# Substitutions in a nanobody directed at RaiA

A phenylalanine on a β-strand lies at the centre of the site considered here on the ribosome-associated translation inhibitor RaiA. All structures and binding effects below are predicted by computation, and none is measured.

Target sequence: MEIKIHSVHFHADQKLIDFINDKLSRIEQIFDKIHEAEVFLKLDANSHEVRDKIAEIKLNLPGKILFCEERSKVFEESVDEAVSHMLRQVKKYKEKIQGE

Starting nanobody: EVQLVESGGGLVQPGGSLRLSCAASGFTFSNYFMSWVRQAPGKGLEWIGTITRSGSAYYNPSLKSLVTISRDNSKNTLYLQMNSLRAEDTATYYCAAVRDIFVTTDDFNFDYWGQGTTVTVSS

Structure prediction before any mutation:
Amino acid sequence: MEIKIHSVHFHADQKLIDFINDKLSRIEQIFDKIHEAEVFLKLDANSHEVRDKIAEIKLNLPGKILFCEERSKVFEESVDEAVSHMLRQVKKYKEKIQGE
Amino acid sequence: EVQLVESGGGLVQPGGSLRLSCAASGFTFSNYFMSWVRQAPGKGLEWIGTITRSGSAYYNPSLKSLVTISRDNSKNTLYLQMNSLRAEDTATYYCAAVRDIFVTTDDFNFDYWGQGTTVTVSS
Repeated sequence: MEIKIHSVHFHADQKLIDFINDKLSRIEQIFDKIHEAEVFLKLDANSHEVRDKIAEIKLNLPGKILFCEERSKVFEESVDEAVSHMLRQVKKYKEKIQGE
Repeated sequence: EVQLVESGGGLVQPGGSLRLSCAASGFTFSNYFMSWVRQAPGKGLEWIGTITRSGSAYYNPSLKSLVTISRDNSKNTLYLQMNSLRAEDTATYYCAAVRDIFVTTDDFNFDYWGQGTTVTVSS
């Protein structure tokens, strides 16, 4: 699985990058034919709320693309919530193609 | 009561452009992924594209050069700009909403659907 991590208008530190890679590896462990994972880390510039750390995740599967977006007060929480949604969807996809 | 109401459909000549609107009410528009889906006469549903809550748009690769999706959360409105229209773009165009996650292929399991607006491309 090819992994691309983008931080929009800021520099993500190595601890955050390592956290994201670790969480994405959990998805690959359940389905190893994922072509690509892209993560977009954004700050919501139009929000006065504490929950302004956005994580968008795009998974490129054979014949299907999954998108998820979560927000929280820290990027790690947003990523973790997005990965949890993705794990459920990847499991459903795997079951569908294996059940014929 | 939730409503998604498409408008802006009609007859257009090949090579022309058209902008569709989808007015939303009865739910928190800014919390939803918004999608455009179309159905040509006698055909199945075709996903056009989806725009995230924060405004990132993702498109069906076969349509990517022809369409632009945008949203205005202050007006609860979703837009579809179509350019270089062809006869095969004749279809009913639907807007649709889903809260948490969206899938690009044959999973049209949206929470809310509009009634559709018809676009006819004919010379």

Numbering is sequential along each chain and follows no antibody scheme. Initially the binder's CDR3 lies along the target strand carrying that phenylalanine, F67, and reaches a neighbouring helix, while CDR2 meets the target's K42, E56 and E69. Each mutant is made from, and compared with, the best design so far, called the reference.

## I101→N

The CDR3 substitution I101→N gives a better predicted binder. Isoleucine rests against target F67, C68, H85, M86 and Q89; asparagine keeps the H85 contact and hydrogen-bonds to target E70, suggesting that an amide suits this partly polar spot. This mutant becomes the reference.

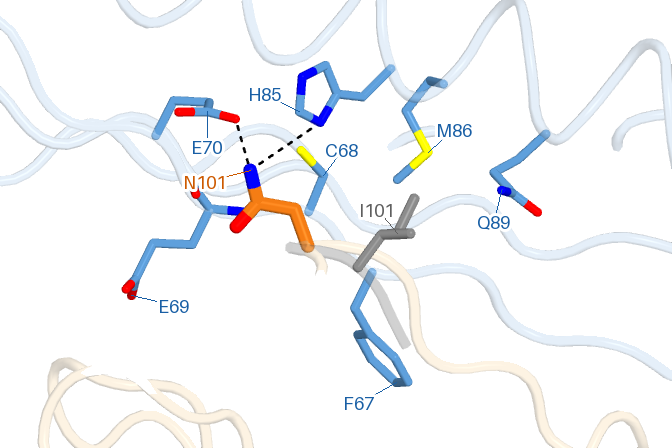
I101→N, with the old side chain in gray, the new in orange, and target residues including F67, E70 and H85 in blue. In every panel, a dashed line is a polar contact in that particular model; the text goes by what most predictions agree on, which may be fewer bonds.

## T52→H + F102→W

Computed binding goes down sharply with T52→H + F102→W. In the reference, CDR2's T52 hydrogen-bonds to target E69, and CDR3's F102 lies against target C68, M86 and Q89. The mutant cannot be placed reliably, and either larger side chain could be responsible.

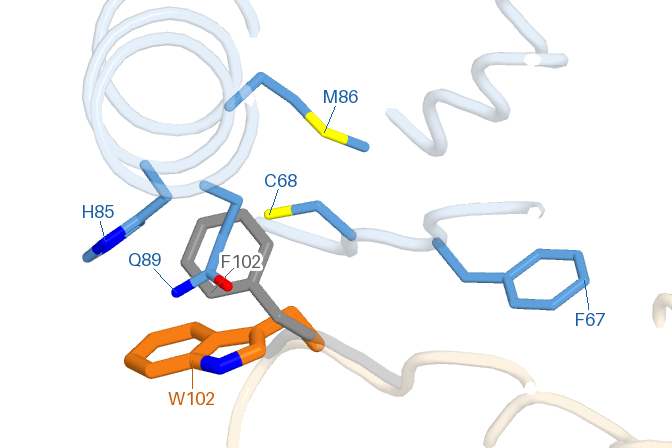
F102→W with target C68, M86 and Q89.

## V103→G + T105→S

The CDR3 pair V103→G + T105→S comes out ahead in the prediction and is carried forward. Valine and threonine simply rest on target F67 and I65, whereas glycine and serine form backbone hydrogen bonds with them, and the serine hydroxyl also bonds to the I65 backbone. Smaller residues may let the loop pair more closely with the strand, although their contributions are not separated here.

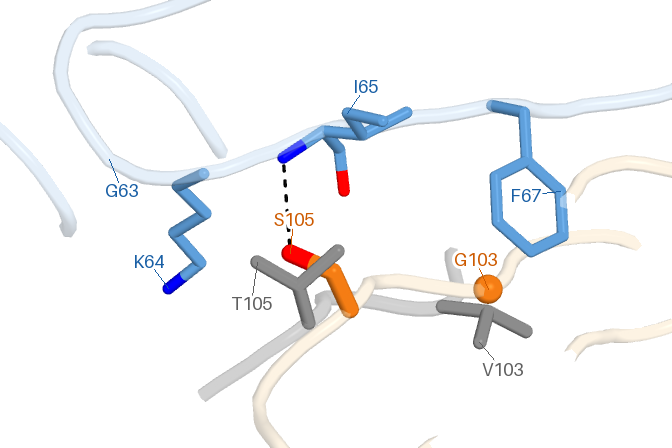
V103→G + T105→S with target K64, I65 and F67.

## S54→R

S54→R, in CDR2, is predicted to be deleterious. Serine hydrogen-bonds to target K42, E56 and E69. Arginine trades this network for a salt bridge to target D44 and brings its charge close to target R71, apparently a poor exchange.

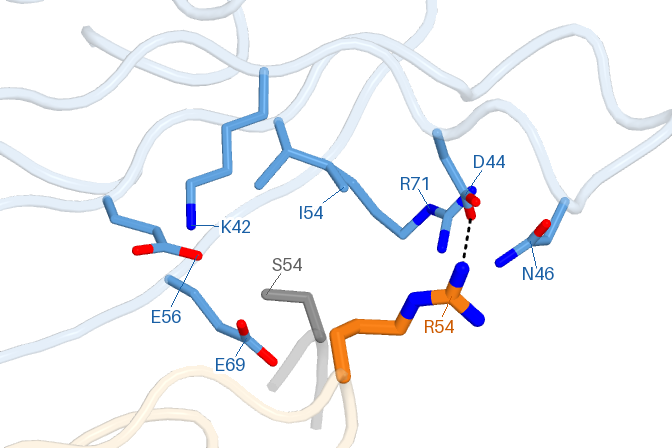
S54→R with target K42, D44, E56, E69 and R71.

## S105→D

The predicted effect of S105→D is negative. Serine's hydrogen bonds to target I65 disappear, and aspartate only grazes target K64. A new salt bridge from binder D106 to target K96 does not seem to compensate for the lost strand pairing.

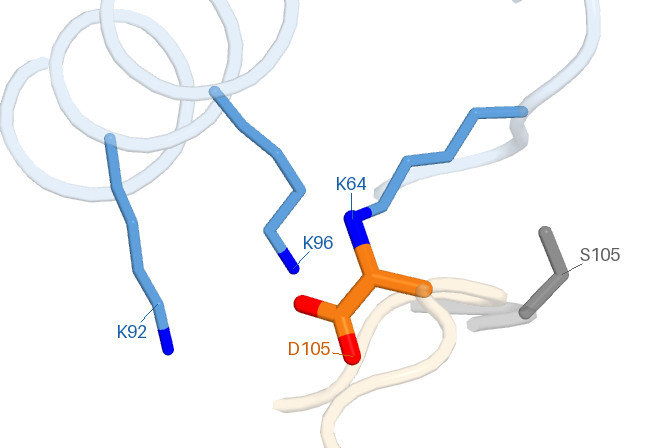
S105→D, with the old binder laid onto the new pose, and target K64, K92 and K96.

## T52→K + N101→K

T52→K + N101→K yields a far poorer predicted binder. In the reference, T52 lies at the fringe of target E56 and E69, while N101 bonds to the target's E69 backbone and to E70. Lysines might seem to complement these acids, yet no dependable complex emerges, so the cause remains open.

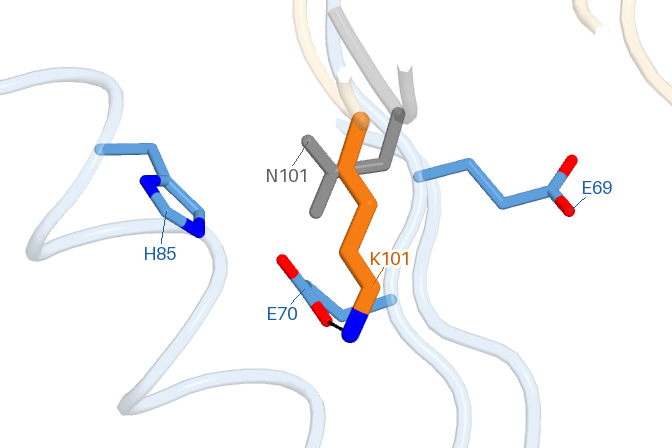
N101→K with target E69, E70 and H85.

## G103→N

With G103→N, the mutant falls far behind in the prediction. Glycine's backbone hydrogen bond to target F67 is lost, and asparagine merely brushes target I65, L66 and F67. Its side chain probably obstructs the close approach of the two backbones.

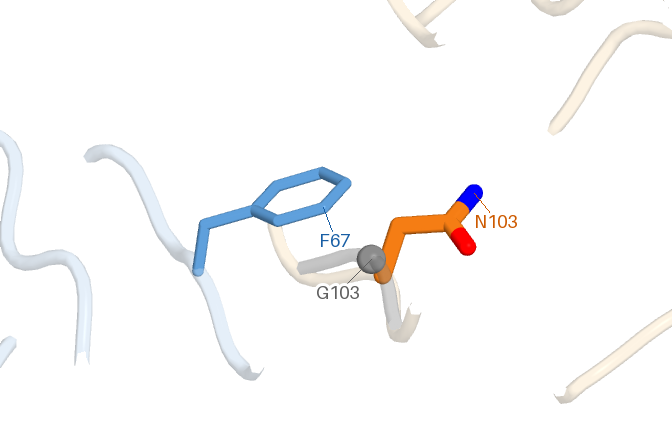
G103→N with target F67.

## S105→G

S105→G is predicted to be strongly deleterious. Serine holds target I65 through both backbone and side chain, whereas glycine scarcely reaches it. Removing the hydroxyl and adding flexibility may loosen the whole loop, since binder F102 also loses contact with target L66 and M86.

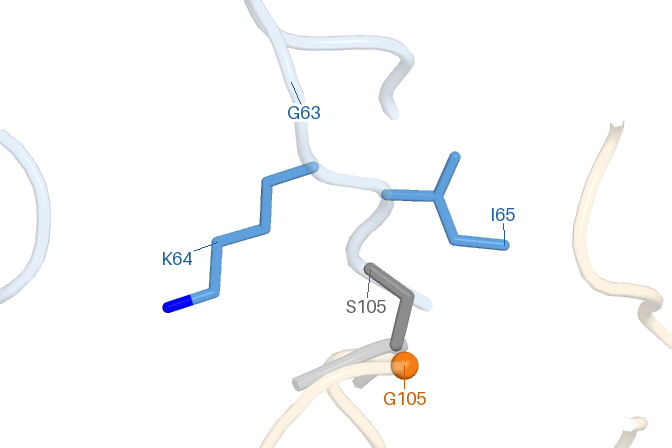
S105→G with target G63, K64 and I65.

## T104→Q

T104→Q, in CDR3, is predicted to be neutral, and the reference stands. Threonine's hydrogen bond to the target I65 backbone gives way to one with target K64 and to packing against L66, apparently an even trade.

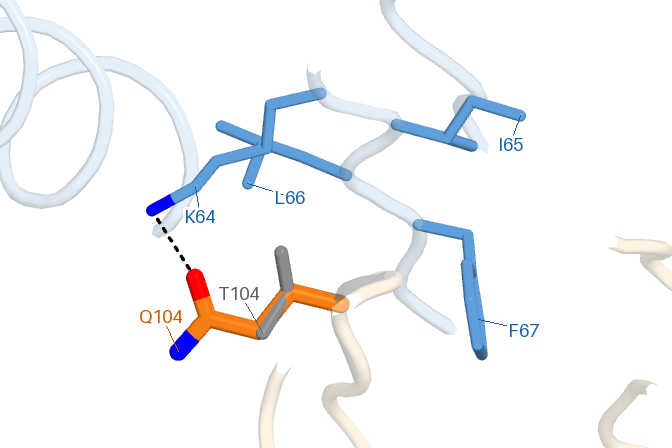
T104→Q with target K64, I65 and L66.

## N101→D

Computed binding goes down with N101→D. Aspartate keeps the backbone pairing with target E69 but loses the hydrogen bond to target E70, placing a negative charge beside it instead. Because the two side chains are so similar in shape, the result points to charge and the missing hydrogen-bond donor.

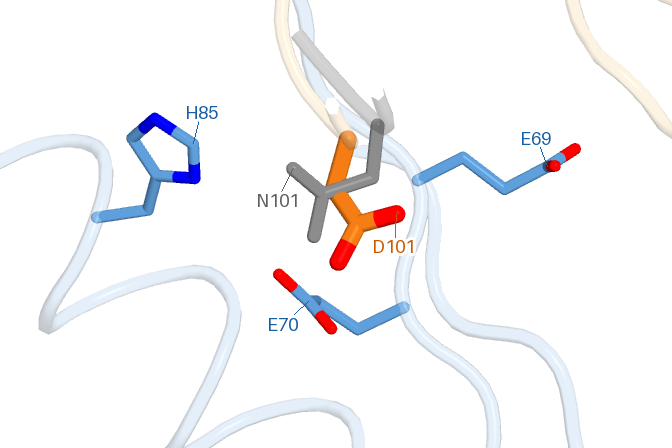
N101→D with target E69, E70 and H85.

## T104→F

The T104→F mutant is a poorer predicted binder. The ring lies against target K64 and L66 but cannot replace threonine's hydrogen bond to the I65 backbone. Binder F102 also parts from target L66 and M86, perhaps displaced by its bulky new neighbour.

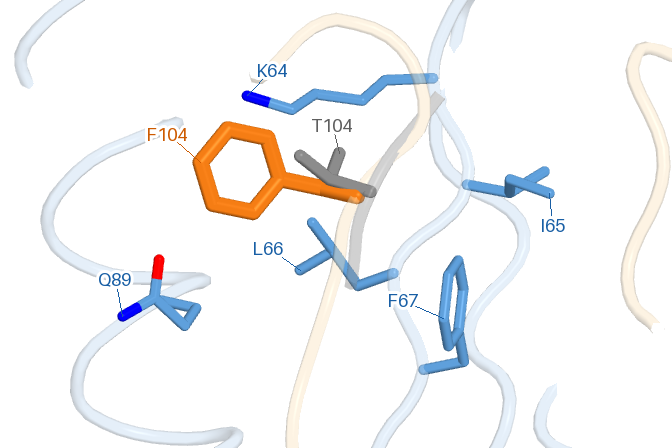
T104→F with target K64, I65 and L66.

## G103→Y

G103→Y comes out behind in the prediction. Tyrosine preserves the backbone bond to target F67 and adds packing there, but binder T104 loses its bond to target I65. The extra contact may soften the cost of a side chain, as the loss is smaller than with asparagine.

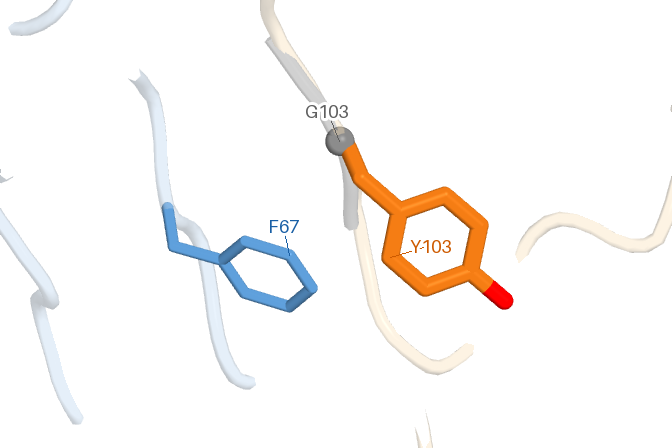
G103→Y with target F67.

## N101→I

The reversion N101→I has a strongly negative predicted effect. Isoleucine touches target F67 but gives up the hydrogen bonds to target E69 and E70, and binder F102 loses much of its packing. Asparagine thus appears to help position the adjoining loop as well.

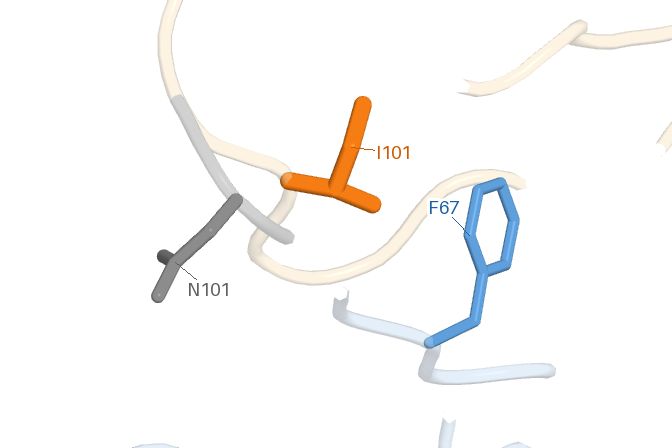
N101→I, with the old binder laid onto the new pose, and target F67.

## Y58→F + S105→G

Together, Y58→F + S105→G are predicted to be deleterious. In CDR2, phenylalanine still sits against target K58 and F67 and adds F40, but lacks the hydroxyl that bonds to target E56. Glycine retains only the backbone pairing with target I65. Since S105→G alone fares worse, the loss cannot be assigned to Y58→F.

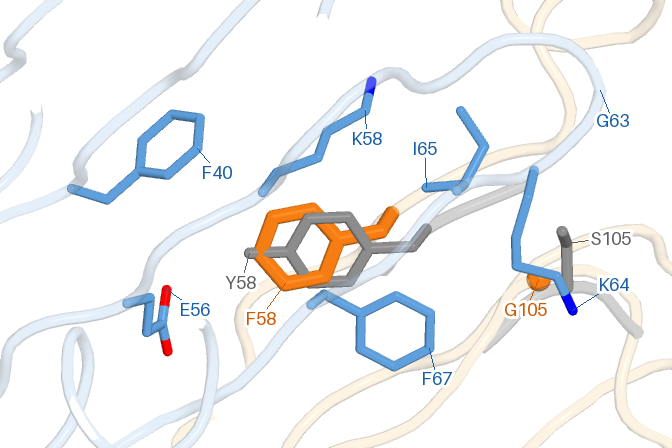
Y58→F + S105→G with target F40, E56, K58, I65 and F67.

## N101→G + G103→V

Computed binding drops steeply for N101→G + G103→V. Both positions keep their backbone bonds to target E69 and F67, but the side-chain bond to target E70 is gone, and binder T104 and S105 lose contacts with target I65. Backbone pairing alone therefore seems insufficient, though neither substitution is isolated.

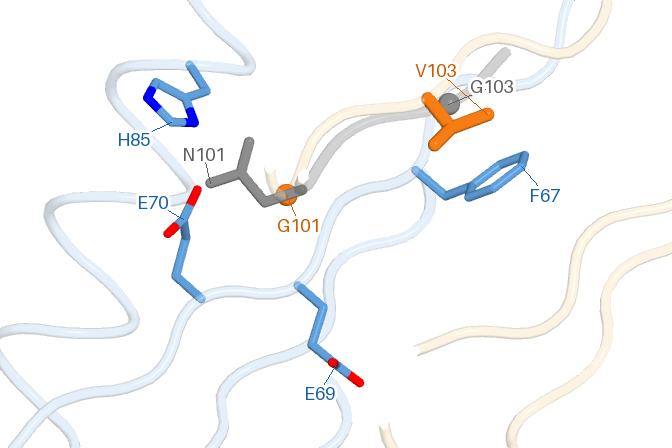
N101→G + G103→V with target F67, E69, E70 and H85.

## R53→K

R53→K, in CDR2, is predicted to be beneficial and enters the reference. Arginine's salt bridge to target E69 is lost, with the lysine side chain hardly touching it. Binder T52 gains a hydrogen bond and packing there, and N101 settles against target E70. That T52 bond also appears in many poorer mutants, so the contacts do not fully explain the gain.

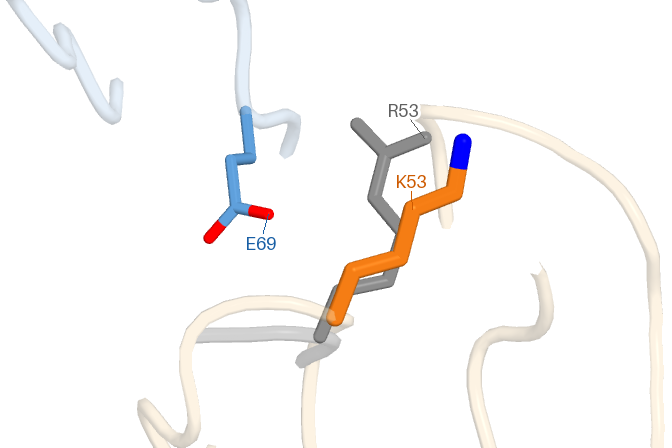
R53→K with target E69.

## F102→I

Computed binding goes up with F102→I, which is retained. Phenylalanine spreads across target L66, C68, H85, M86 and Q89; isoleucine touches only H85 and Q89, while binder T104 exchanges its bond to target I65 for packing on L66. A compact side chain may fit the helix more comfortably, but the contacts alone do not show why.

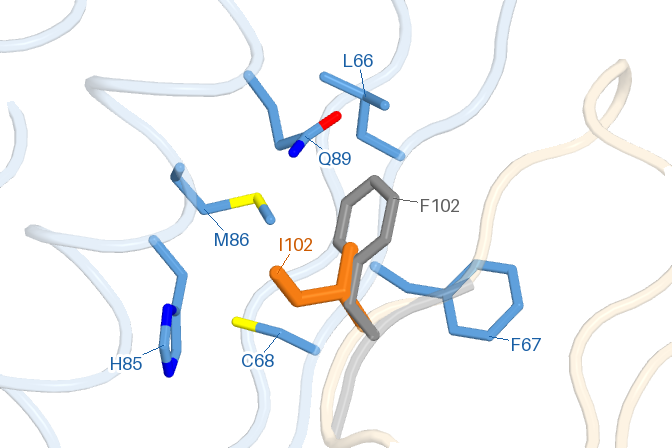
F102→I with target L66, C68, H85, M86 and Q89.

## T52→N

T52→N leaves computed binding about level and is not kept. Asparagine still lies against target E69 but moves the hydrogen bond to target E56. Meanwhile binder S54 and Y58 lose bonds to target K42 and E56 respectively, suggesting a network that rearranges without net benefit.

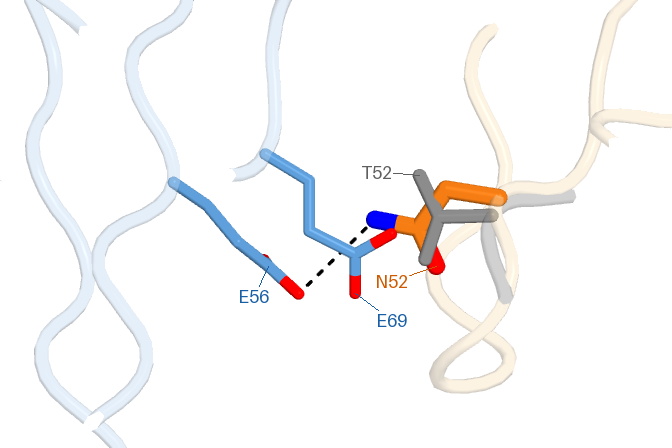
T52→N with target E56 and E69.

## Y58→L

Y58→L makes a much poorer predicted binder. Leucine still contacts target K58 and F67 but cannot hydrogen-bond to target E56. The flat ring may matter as well as the hydroxyl, given the milder outcome of the double mutant with phenylalanine here.

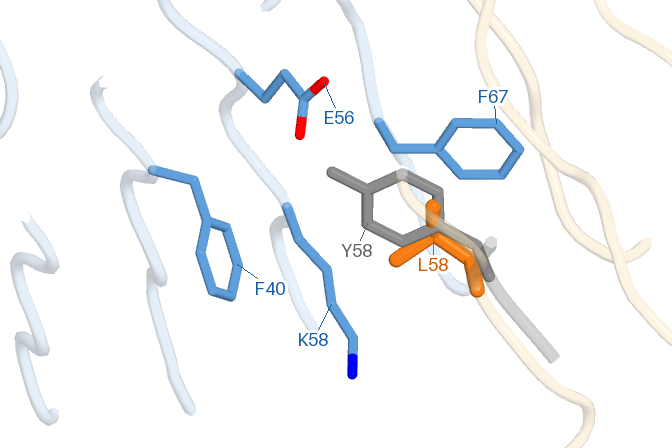
Y58→L with target E56, K58 and F67.

## What the site favors

The best design overall carries R53→K + I101→N + F102→I + V103→G + T105→S. It is a far better predicted binder than the starting nanobody, and its interface is modelled with confidence.

Final sequence: EVQLVESGGGLVQPGGSLRLSCAASGFTFSNYFMSWVRQAPGKGLEWIGTITKSGSAYYNPSLKSLVTISRDNSKNTLYLQMNSLRAEDTATYYCAAVRDNIGTSDDFNFDYWGQGTTVTVSS

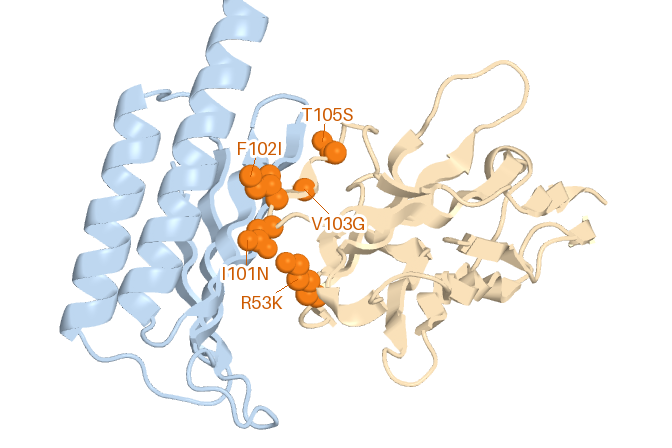
The whole final complex, with the target in pale blue, the binder in pale orange, and side chains that differ from the start as orange spheres.

The predictions favor a CDR3 that pairs with the target strand, with binder positions 101, 103 and 105 bonding to the backbones of target E69, F67 and I65. Among the residues tried, this works best with a neutral amide at 101 to engage target E70, glycine at 103, and serine's small hydroxyl side chain at 105. Between them, isoleucine is preferred to phenylalanine at 102, against the helix, while 104 accepts polar threonine or glutamine.

In CDR2, the predictions favor serine at 54 among the target's K42, E56 and E69, tyrosine at 58 spanning target E56 and F67, lysine over arginine at 53, and either threonine or asparagine at 52. They disfavor arginine at 54, leucine at 58, aspartate or isoleucine at 101, added bulk at 103, phenylalanine at 104, and aspartate or glycine at 105. Although the site is rich in charges, new salt bridges do not accompany better computed binding in these mutants; close backbone pairing supported by short polar side chains appears to count for more.